# Minibinder contacts on a perlucin-like protein

The site on this perlucin-like protein from Entomobryomorpha posed a mixed chemical problem. Isoleucines, a leucine and a phenylalanine offered greasy surface to bury, while charged side chains of both signs lay close by, needing either a partner or water. The starting design, a 66-residue minibinder, faced them with a helix and neighbouring strands.

Target sequence: MASSSFNFVHFLIYGLCFATLVSSSLENELKKPETPLGAINDAKFSNLTQSGKQYVGYNLYMSFIDFIEHCHKLGLQPANVLTKEENDVLTTYLDGNFADPKYFWLGGADIGREGRYYWIASLSEFTFTSWGPGYPNGGRDENCATIYGGDGSWYDQYCTNDGVQPLCQTIP

Starting binder: MRRRRRSRVSFVLRAKNEEQLEFAAEFFSELHEFYKRKNGRRLFMRRFREGGEFFLVITLEDDDDD

Backbone model:
């Protein structure tokens, strides 16, 4: 994939409405000087990563497909993690904003069931990973990636497990 | 009389080639059986090509109970 410093969303096909980019609304929200950082219990978004991405987790529990739907309903996308820096920002956010760190869905899966994980939003194969020791270990049955909020380690899970929390990101 | 609120969300996946597109389609098809059974929701997929790239449009919506 070539450089992505300029994102152009190409809307195609009869029956597709023009998808409105979320950037202008989020940019207005991000420009407010009174971001409620001091109200940690109400904090919704992580710090910006170097790429300008923010993460947002929710105190809800759902399966992988419900998580995908959840993010898109909000005009967000399922979270990906492309660098160690992103994993560190995300881990700090999750550990600091969820009192009992739990597992959160990452937007990635072993879509071909061959041990190769892809980010759903981009269909790009994982390059950076932060798997816990011995993971992924679920073979053909545990094909969806999660992150543990306490230390940022990744684990594979049944995609149908409905006890995992959703984690979305902004679309830079 | 109560009205059930329908919800519908669509998203588009961009695949580099047909093989990747079909792997993604198979993955979501397998989740569809669980999704339909557990939540009463439907998943639809449409394929198309443009500019030498392959796209998979996935739509999730409530079952029609009317």
């Amino acid at each position: 994939m070539a450089s992505s410093s300029f994102n152009f969303v190409h809307f195609l096909i009869y029956g597709l409405c023009f998808a409105t980019l979320v950037s202008s609304s989020l940019e207005n929200e991000l420009k407010k000087p009174e971001t409620p950082l001091g109200a940690i219990n109400d904090a919704k978004f992580s710090n910006l990563t170097q790429s300008g991405k923010q993460y947002v987790g929710y105190n809800l529990y759902m399966s992988f497909i419900d998580f995908i739907e959840h993010c898109h309903k909000l005009g967000l996308q399922p979270a990906n993690v492309l660098t160690k820096e992103e994993n560190d920002v995300l881990t700090t956010y999750l550990d600091g904003n969820f009192a009992d760190p739990k597992y959160f869905w990452l937007g990635g899966a072993d879509i071909g069931r061959e041990g190769r994980y892809y980010w759903i939003a981009s269909l790009s194969e994982f390059t950076f990973t932060s798997w816990g020791p011995g993971y992924p270990n679920g073979g053909r049955d545990e094909n969806c990636a999660t992150i543990y909020g306490g230390d940022g380690s990744w684990y594979d899970q049944y995609c149908t497990n409905d006890g995992v929390q959703p984690l979305c990101q902004t679309i830079p | 009389m109560r009205r059930r609120r329908r919800s519908r969300v669509s998203f588009v996946l961009r695949a580099k080639n047909e093989e990747q597109l079909e792997f993604a389609a198979e993955f979501f098809s397998e989740l569809h059986e669980f999704y339909k059974r557990k939540n009463g929701r439907r998943l639809f997929m449409r394929r198309f090509r443009e500019g030498g790239e392959f796209f998979l449009v996935i739509t999730l919506e409530d079952d029609d109970d009317d």

Every structure and every effect on binding described here came from computation, not experiment. A script chose the mutations, and each candidate was built on the running best and compared with it.

## Helix 1 and the neighbouring strands

With Y35F, predicted binding went down sharply. The binder's Tyr35, in helix 1, had rested on target Ile65 and hydrogen-bonded to target Glu69. Phenylalanine keeps the ring but lacks the hydroxyl, and the candidate could not be placed on the target with confidence. The hydroxyl may have suited this boundary between greasy and acidic surface.

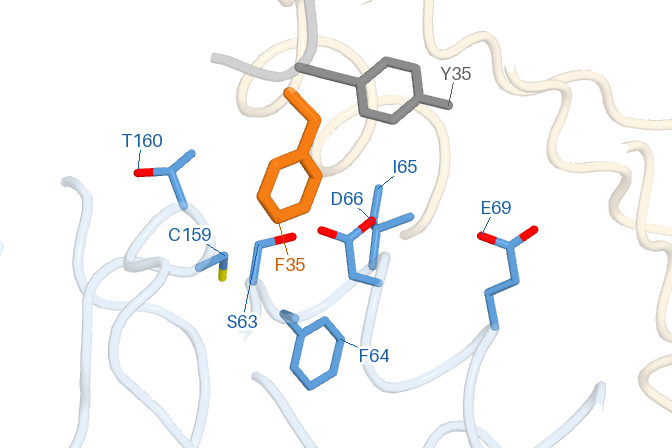
Y35F near target Ile65, Asp66 and Glu69, with the old side chain gray, the new one orange and the target's residues blue. Each close-up shows one of several predicted models, with close polar atoms joined by dashes; some don't hold up in repeat predictions, and the text doesn't count them.

Bearing E50L, the binder was predicted to bind less strongly. Neither glutamate nor leucine at this strand 2 position touched the target consistently. The pose moved and binder Phe23 lost its contact with target Gly112, but the contacts did not reveal why.

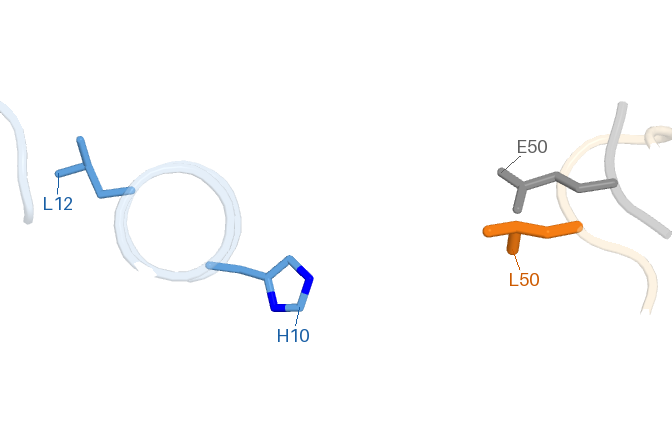
E50L with target His10 and Leu12.

The modelled interface for F27M, F34K and F48V was about as good as that of the running best, still the starting design. In helix 1, binder Phe27 had filled a hydrophobic patch formed by target Phe64, Ala109, Ile111, Cys144 and Cys159, whereas methionine reached only Ile111 and Ile120. Binder Lys34 traded packing on target Thr160 for a hydrogen bond to the backbone of target Arg140.

In the altered pose, binder Val48 in strand 2 met target Leu26, and binder Val12 met target Leu26, Glu29 and Leu30, while Leu13 and Phe23 of the binder lost contacts. Gains and losses may have cancelled, and the mutations were not kept.

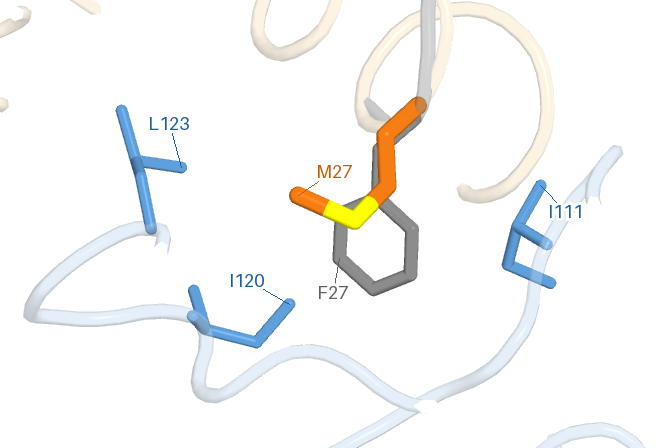
F27M with target Ile111, Ile120 and Leu123, the old binder laid onto the new pose.

After V9E, F11W and Q20W, the binder was expected to hold on far more loosely, and no reliable pose emerged. In strand 1, binder Val9 had lain against target Glu69, His72 and Lys73, and Phe11 against target Ile68 and His72. The binder's Gln20, in helix 1, had hydrogen-bonded to the backbone of target Leu123. An acid beside Glu69 or either bulky tryptophan could have been responsible.

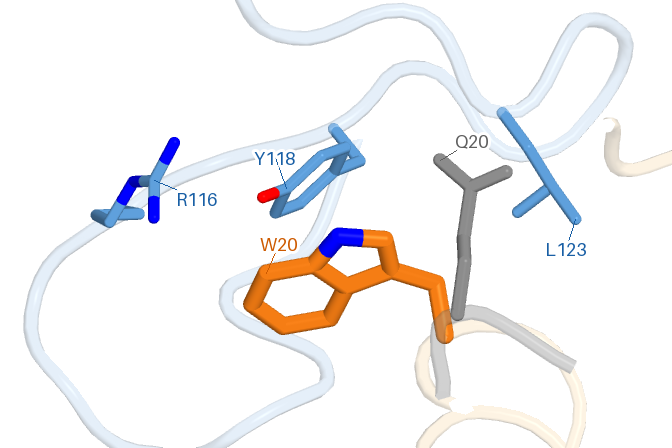
Q20W laid onto the earlier pose, with target Arg116, Tyr118 and Leu123.

A15N, E30D and E50Q together made a likely poorer binder than the running best. Loop position 15 still only grazed target Leu123, position 50 stayed out of steady contact, and the shorter Asp30 in helix 1 preserved the salt bridge to target Arg113. However, binder Gln20 moved to target Tyr118, giving up its packing and backbone hydrogen bond at Leu123. That loss may explain the decline, though it could not be traced to one mutation.

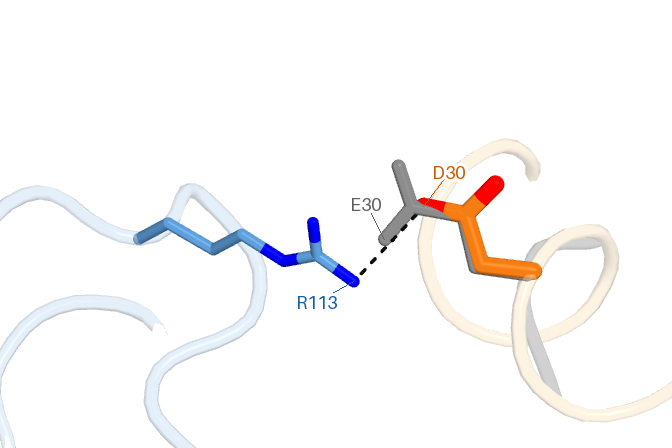
E30D with target Arg113.

## The hydrophobic centre

With F11I, F28K and E30K, predicted binding fell steeply and the binder's placement became uncertain. Isoleucine removed the ring that had covered target Ile68 and His72. Lys28 put a charge where the binder's helix 1 phenylalanine had packed on target Ile65 and Ile120, and Lys30 replaced the acidic partner of target Arg113 with a like charge. Each was a plausible liability.

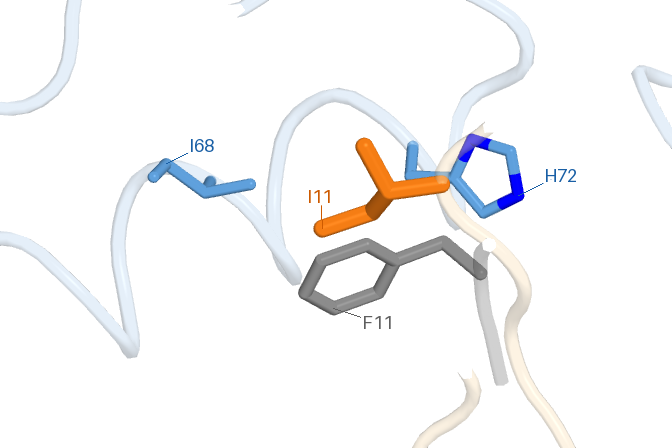
F11I with target Ile68 and His72.

Carrying F11Y, R14L and F28M, the binder was predicted to bind much less strongly, again without a dependable pose. Binder Arg14, in strand 1, had only brushed target Ser122 and Leu123. The other mutations added a hydroxyl to the ring beside target Ile68 and replaced the ring on target Ile65 and Ile120 with a flexible chain. These mild changes hinted that shape mattered here as well as hydrophobicity.

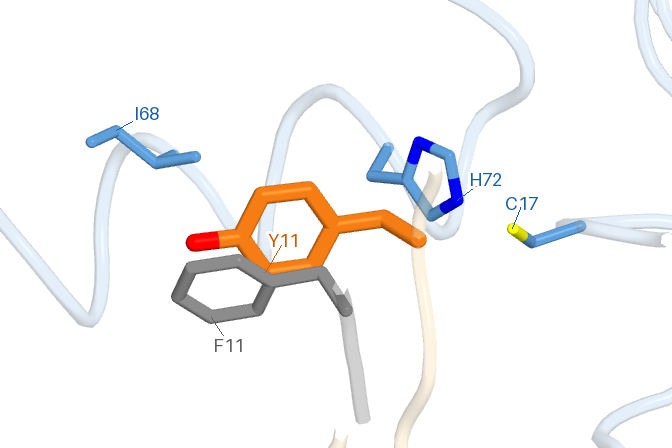
F11Y with target Cys17, Ile68 and His72.

The computed interface for L13V, Y35L and L43F was far worse than that of the running best, with no trustworthy pose. Valine shortened the strand 1 side chain that had reached target Ile120 and Leu123. Leu35 offered neither a ring for target Ile65 nor a hydroxyl for target Glu69, and Phe43 added bulk in strand 2 where leucine had scarcely met Ile65. All three were hydrophobic, so poor fit may have been the difficulty.

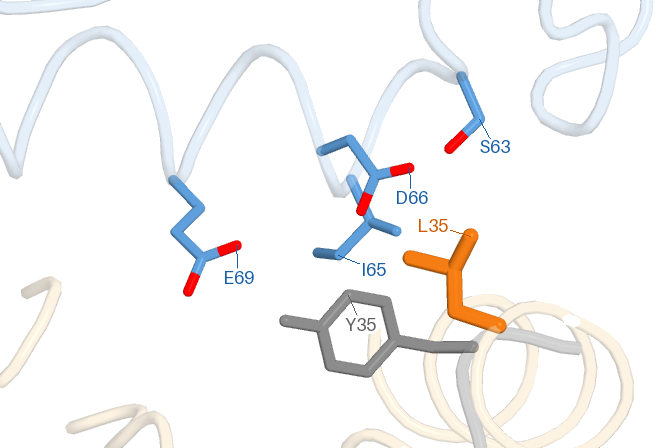
Y35L laid onto the earlier pose, with target Ser63, Ile65, Asp66 and Glu69.

## The loop at Gly112 and Arg113

After E30I, the binder was expected to grip more loosely than the running best. The salt bridge from binder Glu30 to target Arg113 disappeared, isoleucine found no lasting contact in its place, and the pose changed. This single mutation suggested that the arginine was better served by an acid than by a greasy neighbour.

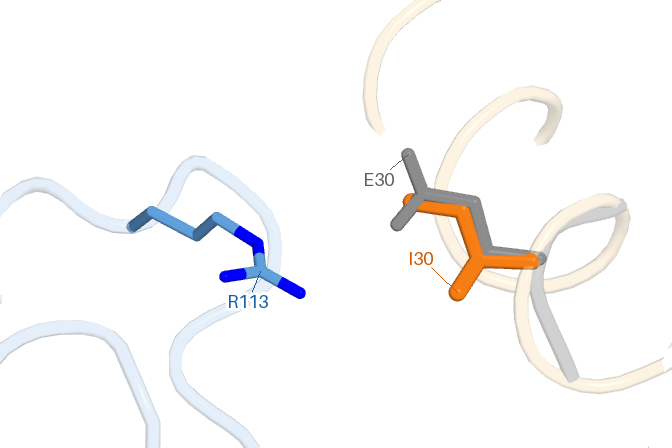
E30I with target Arg113, the old binder laid onto the new pose.

F23N made a likely better binder and became the running best. Binder Phe23, in helix 1, had packed on target Ile111 and Gly112, while asparagine touched only Gly112 in an adjusted pose. Reduced contact did not itself explain a gain. A small polar side chain may have sat more comfortably against this loop, letting the helix settle differently.

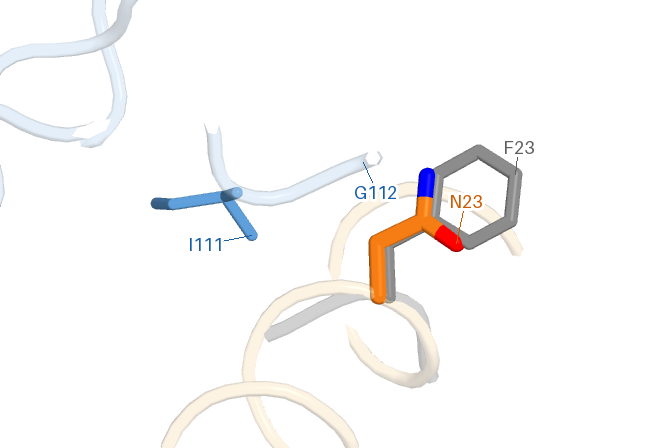
F23N with target Ile111 and Gly112, the old binder laid onto the new pose.

## The surface around Phe64 and Ile65

With F27I, R46E and D64V, predicted binding dropped heavily and no convincing pose was found. Of the three binder residues, only Phe27 had been in steady contact, unlike Arg46 in strand 2 and Asp64 in a loop. Branched isoleucine may have fitted the target patch around Phe64 and Ile111 less well than the ring or the flexible methionine tried earlier. The two charge changes could also have contributed.

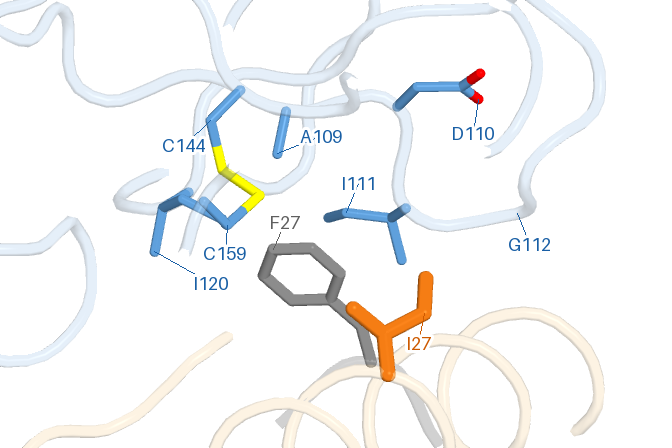
F27I laid onto the earlier pose, with target Ala109, Ile111, Ile120, Cys144 and Cys159.

Bearing F11Y, L13F and L31Q, the binder was predicted to bind far more weakly, and its position was unresolved. Tyr11 again brought a hydroxyl near target Ile68, and Phe13 enlarged the side chain facing target Ile120 and Leu123. Gln31 put a polar amide where the binder's helix 1 leucine had covered target Ile65. Crowding or buried polarity could each have hurt.

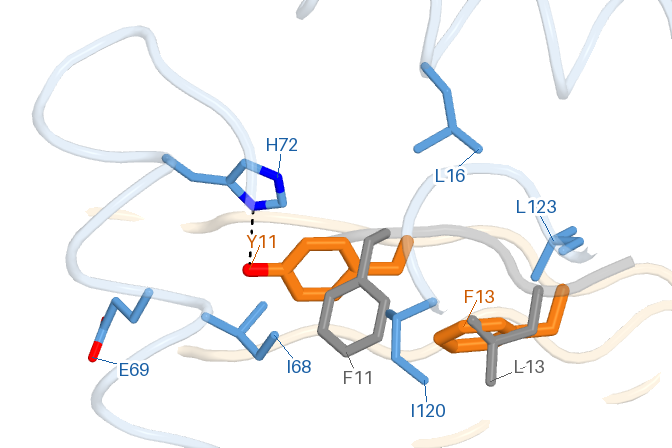
F11Y and L13F with target Ile68, His72, Ile120 and Leu123.

The modelled interface for S10G, F34W and L60V was much poorer than that of the running best. Binder Trp34 retained target Thr160 and added Ser63, but Val60 in strand 3 kept only target Glu69, losing the leucine's contact with Ile65. Position 10 in strand 1 remained marginal, though glycine can destabilise a strand.

As the pose moved, binder Phe28 gained target Ile68 and binder Tyr35 hydrogen-bonded to target Asp66, while binder Ser7 lost its hydrogen bond to target Lys73. The new contacts evidently did not compensate.

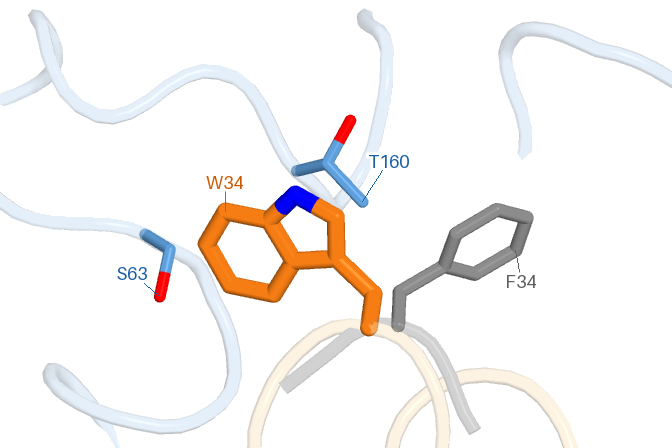
F34W with target Ser63 and Thr160.

After Y35F, now on the Asn23 background, the binder was expected to hold on much more loosely. Both rings packed on target Ile65, although the pose changed. Tyr35 had shown no hydrogen bond to target Glu69 in this running best, so loss of that bond could not be the whole explanation. Tyrosine was favoured in both backgrounds, for reasons the contacts left partly open.

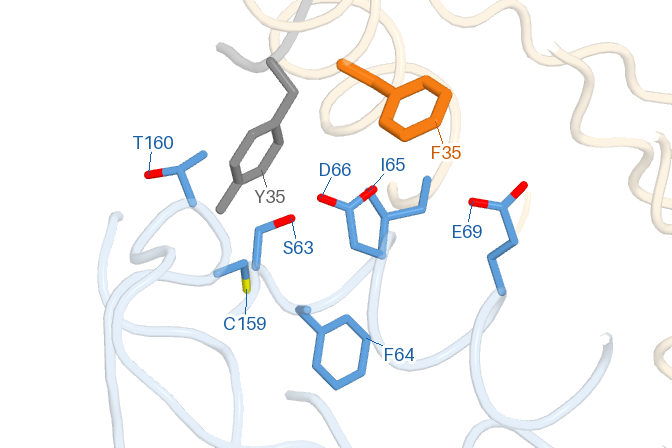
Y35F with target Ile65, Asp66 and Glu69.

F28R, R41Q and L60Q yielded a likely far poorer binder, with no credible pose. Arg28 and Gln60 put charged and polar groups where the binder had covered target Ile65 with hydrophobic ones. Gln41 also removed the salt bridge from a binder loop to target Glu69. Both packing and charge pairing probably suffered, but their shares could not be separated.

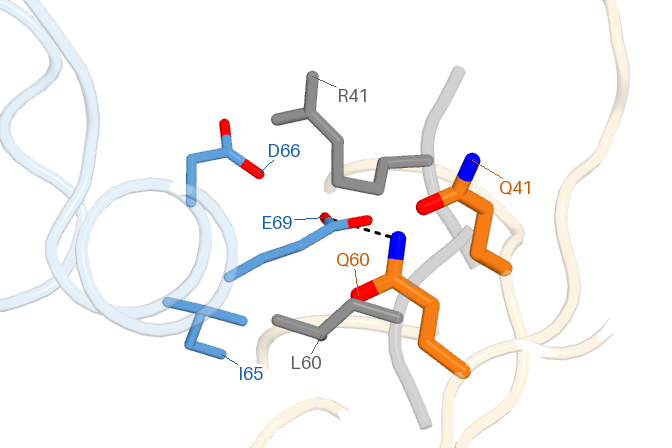
L60Q and R41Q with target Ile65, Asp66 and Glu69.

## The rim at Glu69 and Lys73

With D62R, predicted binding went up, and the mutation joined F23N in the running best. Binder Asp62, in strand 3, had made no steady contact. The longer, positive arginine formed a salt bridge with target Glu69 in a shifted pose. It also came near target Lys73, but the attraction apparently outweighed that repulsion.

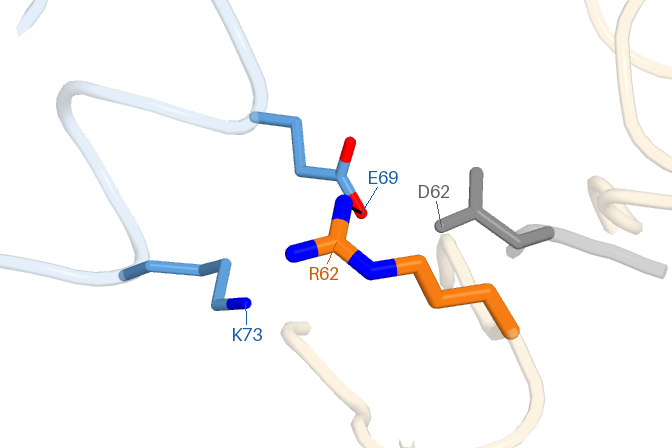
D62R with target Glu69 and Lys73.

Carrying V9F, the binder was predicted to bind far less strongly. Phenylalanine touched target His72 and Lys73 just as valine had, but the pose moved and binder Leu13, further along strand 1, lost target Leu123. The larger side chain may have levered the strand out of position.

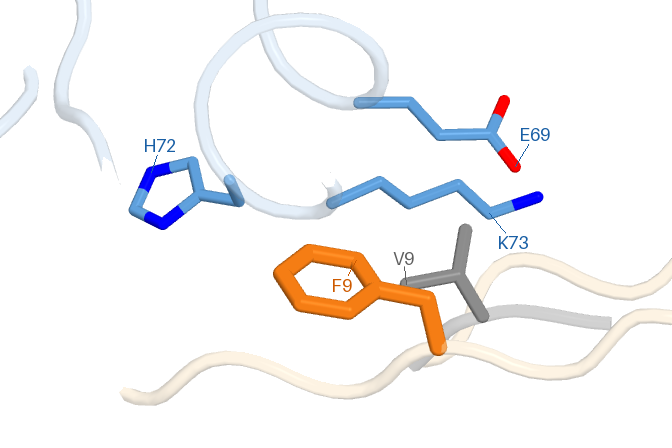
V9F with target Glu69, His72 and Lys73.

The computed interface for S7Q, R46K and F55Q was better than that of the running best, and all three were kept. In strand 1, binder Gln7 packed on target Lys73 where serine had hydrogen-bonded to it. Position 46 remained out of steady contact, and Gln55 in strand 3 gave up the phenylalanine's packing on target Val22. The pose shifted, but the contacts offered no clear cause for the gain, and no single mutation could be credited.

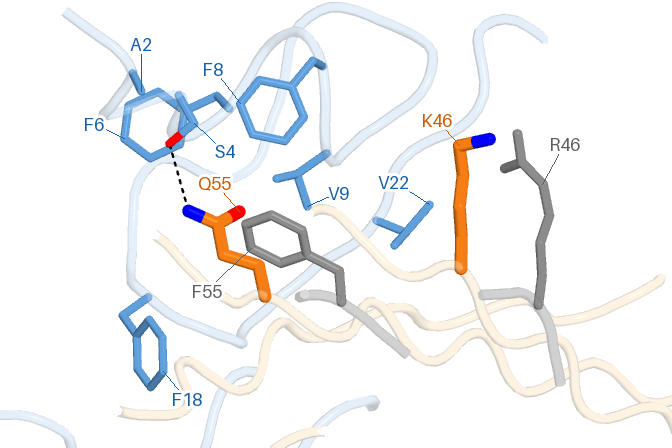
F55Q and R46K with target Phe6, Phe8, Phe18 and Val22.

## What the target wanted from a binder

The best design overall carried S7Q, F23N, R46K, F55Q and D62R. It had a confidently modelled interface and was predicted to bind far better than the start.

Final binder: MRRRRRQRVSFVLRAKNEEQLENAAEFFSELHEFYKRKNGRRLFMKRFREGGEFQLVITLERDDDD

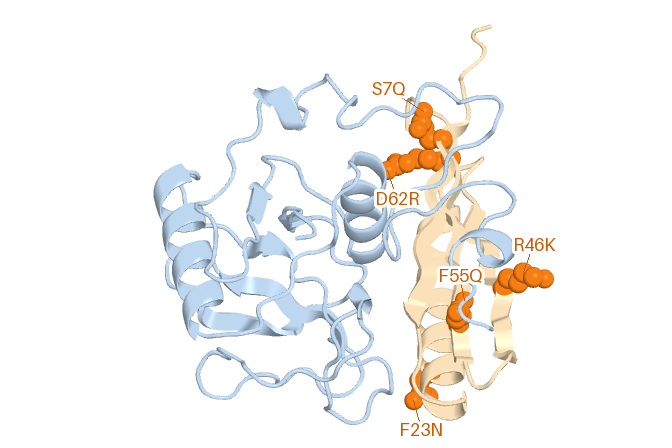
The whole final complex, with the target pale blue, the binder pale orange and the side chains that differ from the start as orange spheres.

The predictions favoured a closely fitted hydrophobic centre. Binder Phe11 covered target Ile68 and His72, Leu13 covered target Ile120 and Leu123, and Phe28, Leu31 and Leu60 surrounded target Ile65. Binder Phe27 filled the patch around target Phe64 and Ile111, although methionine was tolerated there in one combination. Evidence for these positions came from combined mutations, so their individual importance remained uncertain.

Single mutations gave clearer preferences: tyrosine at binder position 35 beside target Ile65 and Glu69, compact valine at 9, small polar asparagine at 23, glutamate at 30 for target Arg113, and arginine at 62 for target Glu69. In the final model, binder Arg41 also paired with target Asp66, and Gln20 kept its backbone hydrogen bond to target Leu123.

The predictions argued against extra bulk at binder position 9, removing the Tyr35 hydroxyl, replacing Glu30 or Glu50 with hydrophobic residues and, less directly, putting polar or charged groups over the target's isoleucines.